Student: The target is a bacterial flavin reductase like domain-containing protein: MLDEKAKKTMLRKIPHGLYICGVKDGENLNGFTVSWLMQSSFEPPLVVNCVKKDSGSHEMLKKNGVFSISFLEEGQKDLAAKFFKPQSRVGNKFEDVEFYEGEKTGCPIIKDSLGYVECQVVGSVEKGDHTVYVGEVISAGIHREGKALNLESTGWQYGG

The starting nanobody, numbered sequentially, is: EVQLQASGGGLVQAGGSLRLSCAASGSIYRIIIMAWYRQSPGKERELVAKSIAKSRYYADSVKGRFTISNDAAKNTVDLQMNSLKPEDTAVYYCNAYVRSSSSPRGELGDVWGQGTQVTVSS

Tutor: All structures and binding outcomes here are computed predictions, not laboratory measurements.

Student: Is my colleague right that A53L+K54Q+R99Y binds more poorly than the starting design?

Tutor: Yes, predicted binding falls sharply, with no reliable pose. Originally, binder Ala53 sits against target Gly65 and Gln120, Lys54 pairs backbones with target Asn64, and Arg99 forms a salt bridge with target Glu136. Leucine may crowd its site and tyrosine lacks the charge, but their effects cannot be separated.

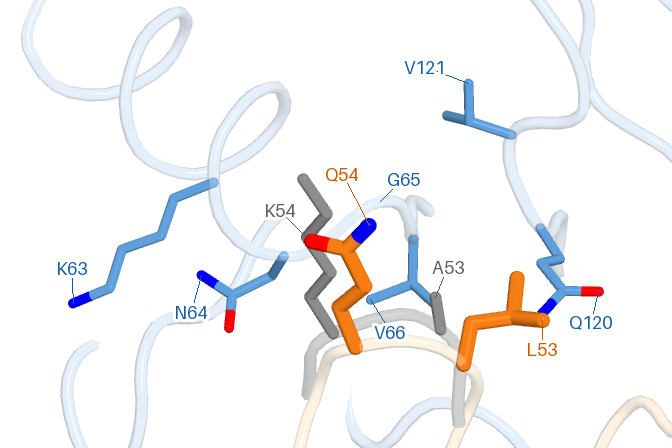
A53L and K54Q on the earlier pose near target Asn64, Gly65 and Gln120, with old side chains gray, new ones orange and target residues blue. Throughout, dashed lines are the polar contacts of just the one model drawn; the description keeps to bonds found in a majority of the models.

Student: What's I33F+Y97R+P104R likely to do to binding?

Tutor: Likely diminish it greatly; the model cannot place the binder with confidence. Binder Ile33 and Tyr97 originally lean on target Lys104, and Pro104 on target Pro44. An arginine at 97 could repel that lysine, though any of the replacements might contribute.

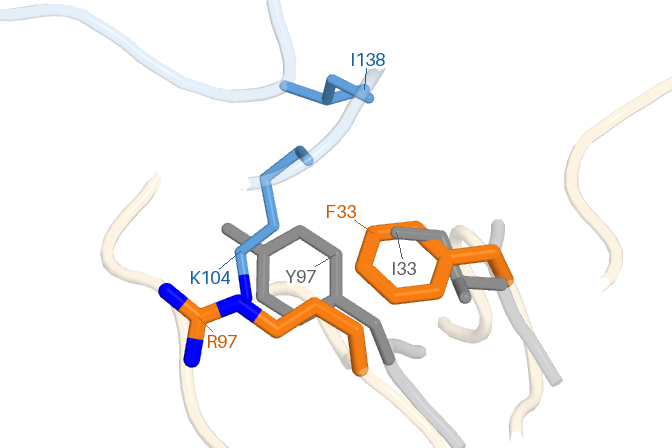
Y97R and I33F on the earlier pose, beside target Lys104 and Ile138.

Student: Could I33V+R99M+L108I give the binder a tighter hold?

Tutor: No, a far looser predicted hold, with an uncertain pose. The replacements shorten the binder side chain facing target Lys104, reshape the one against Ile138, and remove the charge paired with Glu136. That lost salt bridge is a plausible cause.

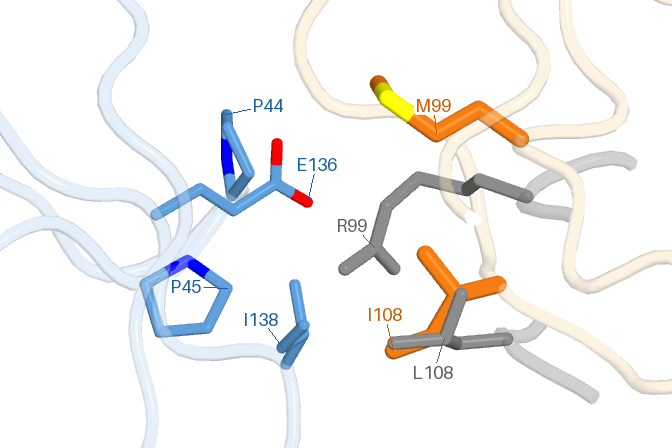
R99M and L108I on the earlier pose, near target Glu136 and Ile138.

Student: Could S55Q+E107G+L108I boost affinity?

Tutor: Yes, it likely does, and this candidate becomes the running best. Binder Gln55 in CDR2 and Ile108 in CDR3 keep their predecessors' contacts with target Asn64 and Ile138, while position 107 makes no lasting contact either way.

Elsewhere, binder Tyr29 and Arg99 gain contacts with target Pro44 and Pro45, and Lys54 hydrogen-bonds to the backbone of target Lys62. Some contacts go, including a framework salt bridge to target Glu27. The binder seems to settle differently, and no single replacement can take the credit.

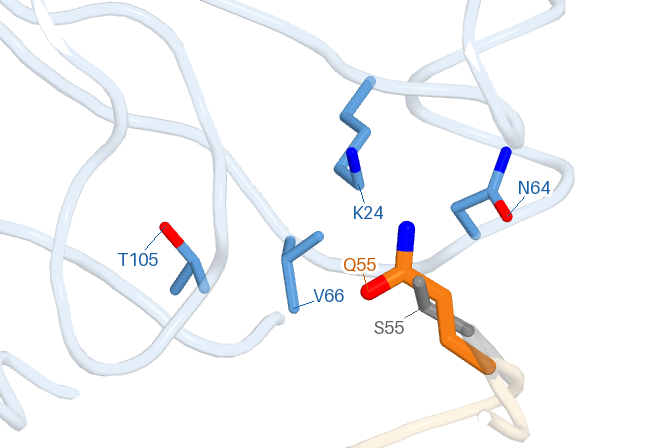
S55Q beside target Asn64, Val66 and Thr105.

Student: Is binding worse or better with I33Q+Y57G+Y97V?

Tutor: Much worse in the prediction, which yields no dependable pose. Binder Tyr57 has no steady contact to lose, but Ile33 and Tyr97 both rest on target Lys104. Tyr97 also hydrogen-bonds to the backbone of target Ile138, and valine has neither its reach nor its hydroxyl.

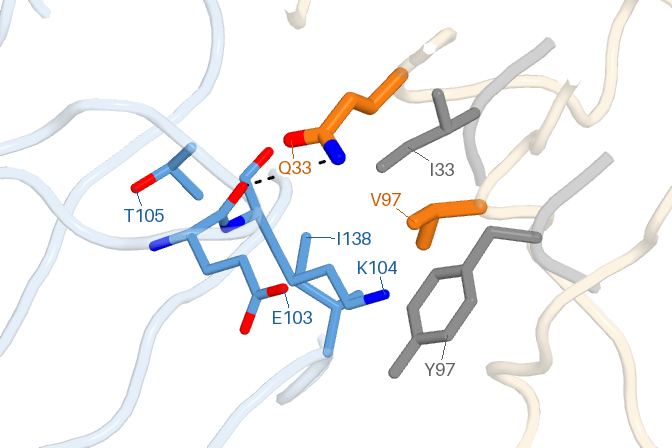
Y97V and I33Q near target Lys104 and Ile138.

Student: Can you tell me whether R30K+Y97E+R105D damages the interface?

Tutor: Yes, binding likely suffers badly, and the pose becomes uncertain. Binder Arg30 normally pairs with target Glu136, which lysine might still manage. But Glu97 gives up the ring against target Lys104, and Asp105 puts a negative charge where arginine meets target Glu43.

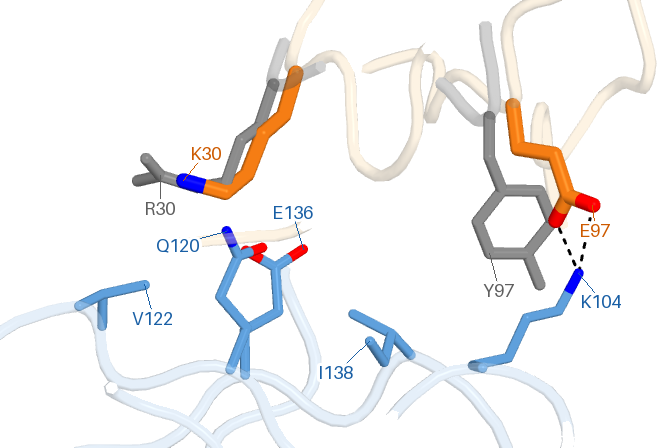
R30K and Y97E near target Lys104, Glu136 and Ile138.

Student: My colleague thinks R99V binds more poorly than the running best. Do you agree?

Tutor: Yes, this replacement alone causes a large predicted loss and leaves no trustworthy pose. Arg99 in CDR3 lies against target Pro44 and Pro45, pairs with Glu136 and hydrogen-bonds to the backbone of Val137. Short, uncharged valine presumably cannot supply that combination of reach and polar bonds.

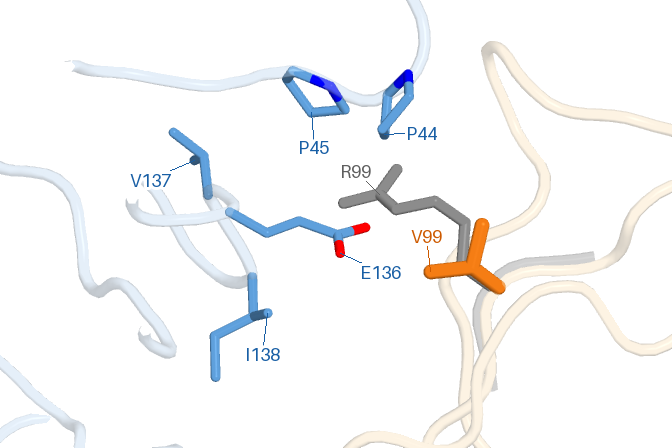
R99V near target Pro44, Pro45, Glu136 and Val137.

Student: What's R30M likely to do to binding?

Tutor: Likely weaken it considerably. Methionine in CDR1 still touches target Val122, as arginine does, but the salt bridge to Glu136 disappears. So does the backbone bond between binder Lys54 and target Asn64. This suggests that a long, greasy side chain is not enough here without the charge.

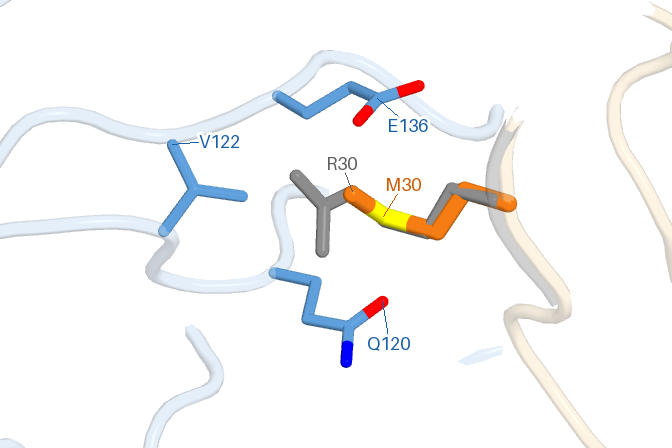
R30M near target Gln120, Val122 and Glu136.

Student: Could Y97R alone tighten the hold?

Tutor: No, the modelled hold is far looser, with no settled pose. Tyrosine offers a flat ring to target Lys104 and a hydrogen bond to the backbone of Ile138. Arginine can donate hydrogen bonds too, but its flexibility and positive charge probably suit that neighborhood poorly.

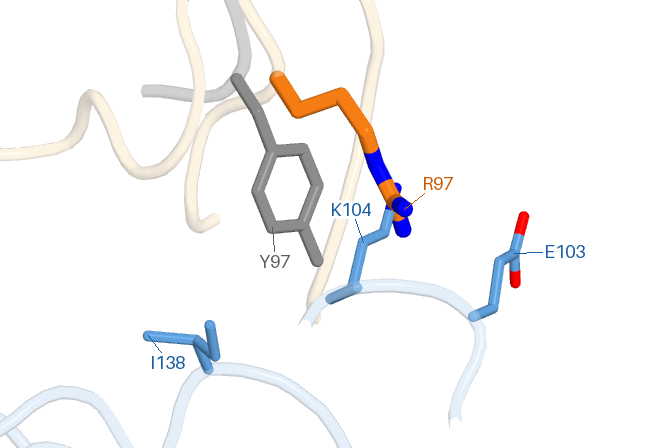
Y97R on the earlier pose, near target Glu103, Lys104 and Ile138.

Student: Could I31V+I52N+S103H raise affinity?

Tutor: Yes, it likely does, giving a new running best. In CDR2, Ile52 rests against target Val66 and Thr105, whereas Asn52 hydrogen-bonds to Gln120 and the backbone of Lys104. Binder position 31 stays without steady contact, and His103 only grazes target Glu43.

Binder Ile32 also gains a backbone bond to target Gln120, and Asp110 regains a salt bridge with target Lys104. Asparagine's amide seems well matched to this polar spot, although its effect is not isolated.

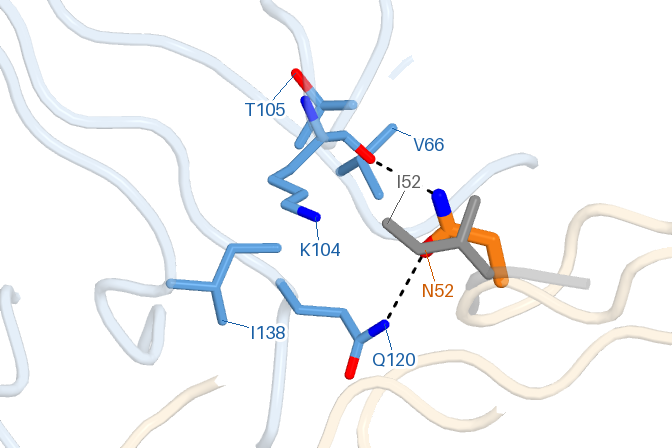
I52N among target Val66, Lys104, Thr105 and Gln120.

Student: Is binding worse or better with I32V+I33T+R99P?

Tutor: Far worse, as predicted, with no convincing pose. Valine trims binder Ile32, which nestles against target Gln120 and Ile138, while Ile33 has only marginal contacts to lose. Proline removes Arg99's bonds to target Glu136 and Val137 and constrains the loop, which may be explanation enough.

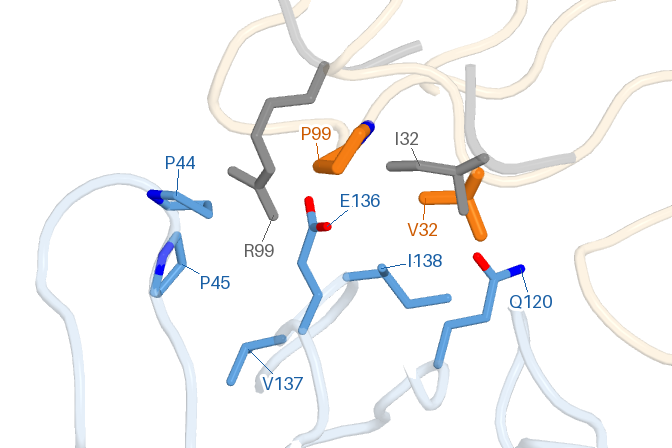
R99P and I32V on the earlier pose, near target Gln120, Glu136 and Ile138.

Student: Would N52I+Q55L+S100P damage the interface?

Tutor: Yes, binding likely suffers, though less drastically. Binder Ile52 returns to target Val66 and Thr105, giving up both of asparagine's hydrogen bonds. Leu55 still touches target Asn64 but loses glutamine's bond to it, and position 100 has no steady contact before or after. Binder Arg30 and Ile32 also lose their bonds to target Gln120. Together, these changes suggest this patch prefers polar partners.

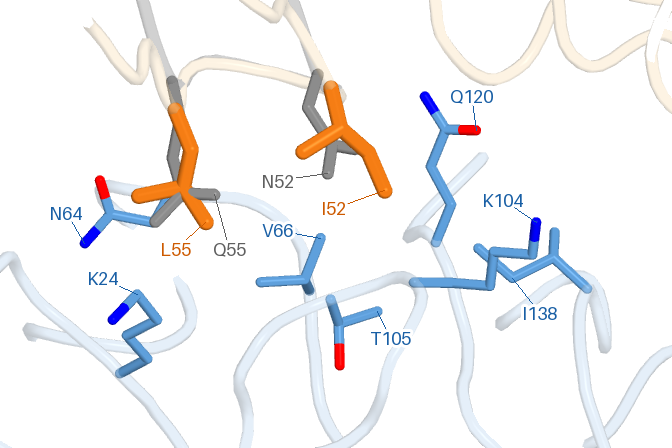
N52I and Q55L near target Asn64, Lys104 and Gln120.

Student: Is it true, as my colleague thinks, that I33K+Y97Q+D110A trails the running best?

Tutor: Yes, by a wide predicted margin, and the binder's placement is unclear. All the replacements surround target Lys104: Lys33 brings a like charge, Gln97 removes the ring against it, and Ala110 removes its salt-bridge partner. Their individual costs are unknown.

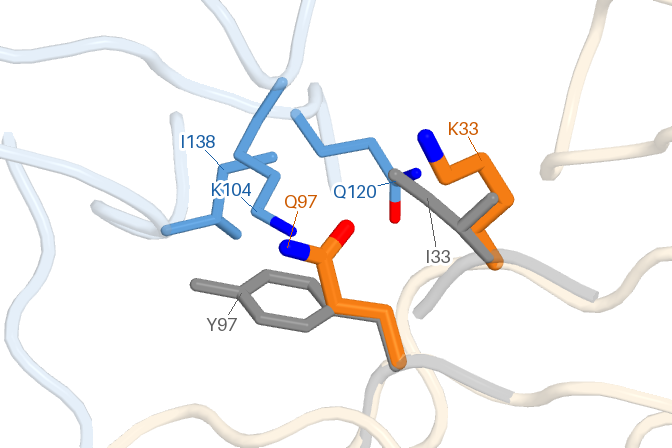
Y97Q and I33K on the earlier pose, near target Lys104, Gln120 and Ile138.

Student: What's Y29W+Y97I+R99K likely to do?

Tutor: Likely reduce binding steeply, leaving no credible pose. Tryptophan enlarges the binder ring on target Pro44, and isoleucine removes Tyr97's hydroxyl. Lys99 keeps the charge for target Glu136 but may not also reach the Val137 backbone. With Tyr97 gone too, we cannot judge lysine separately.

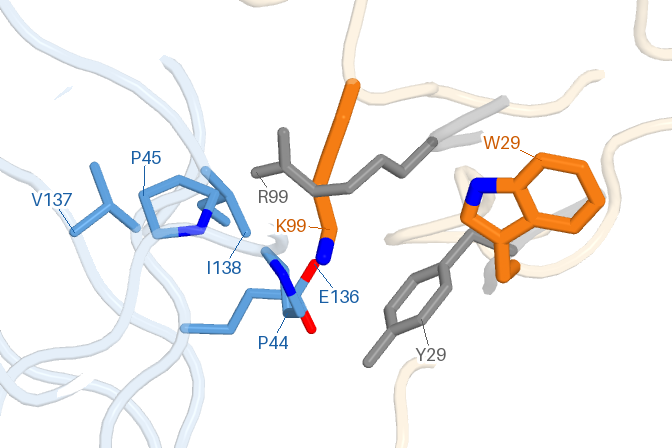
R99K and Y29W on the earlier pose, near target Pro44, Glu136 and Val137.

Student: Could Y29M+N52Y+Y97V give a tighter hold?

Tutor: No, a much looser one is expected, with the pose in doubt. The binder loses its rings against target Pro44 and Lys104, and bulky Tyr52 may not fit where asparagine bonds to target Lys104 and Gln120.

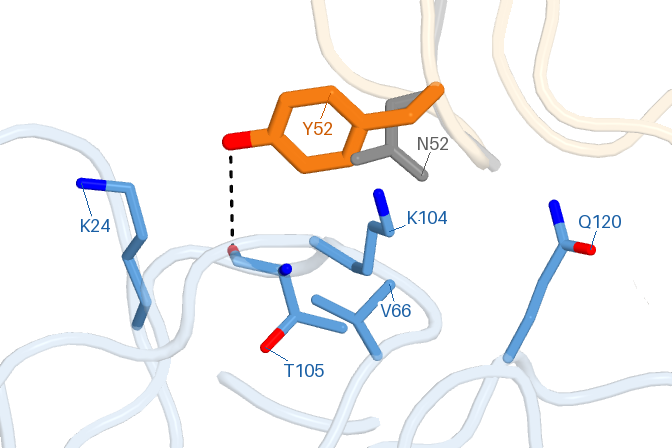
N52Y near target Val66, Lys104 and Gln120.

Student: Could G106L boost affinity?

Tutor: Yes, it likely does, and the replacement is kept. Neither glycine nor leucine at this CDR3 position touches the target steadily. Nearby, binder Arg99 gains contact with target Pro44 and Pro104 with target Glu43, while Arg105 loses a backbone bond to Glu43. Leucine may restrict the loop's shape helpfully, but the contacts do not establish why.

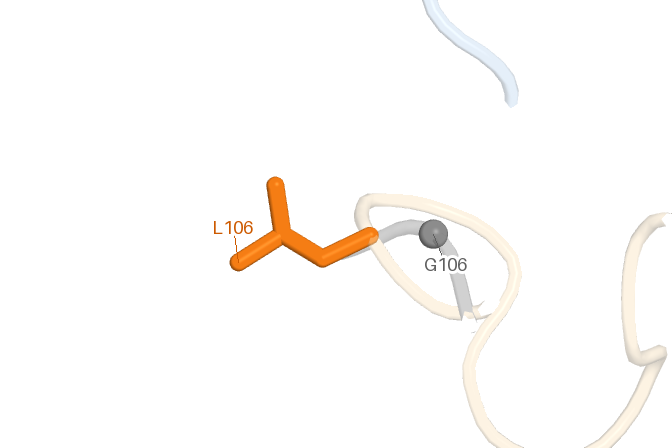
G106L, with no target residue close enough to be drawn.

Student: Which design is best overall?

Tutor: That last candidate, which carries I31V+I52N+S55Q+S103H+G106L+E107G+L108I. It has a confidently modelled interface and far better predicted binding than the start: EVQLQASGGGLVQAGGSLRLSCAASGSIYRVIIMAWYRQSPGKERELVAKSNAKQRYYADSVKGRFTISNDAAKNTVDLQMNSLKPEDTAVYYCNAYVRSSSHPRLGIGDVWGQGTQVTVSS

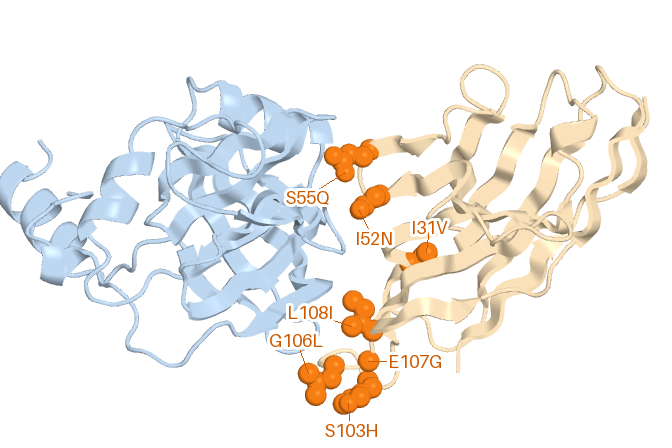
The final complex, with the target pale blue, the binder pale orange and side chains differing from the start as orange spheres.

Student: What does this target want from a binder?

Tutor: The predictions favor arginines at binder positions 30 and 99, both pairing with target Glu136, and tyrosine at 97, spanning target Lys104 and Ile138. Single replacements support each of these.

With less direct evidence, they favor amides at binder 52 and 55 for target Gln120, the Lys104 backbone and Asn64. Binder Ile32 and Ile108 cover target Ile138, Tyr29 meets target Pro44, and Lys54 bonds to the backbone of the target's short helix. Binder Arg105 and Asp110 complement target Glu43 and Lys104.

They disfavor neutralizing the arginines at 30 and 99, replacing Tyr97, or trading the CDR2 amides for greasy side chains. CDR3 positions without direct contacts, such as 106, can still be worth varying.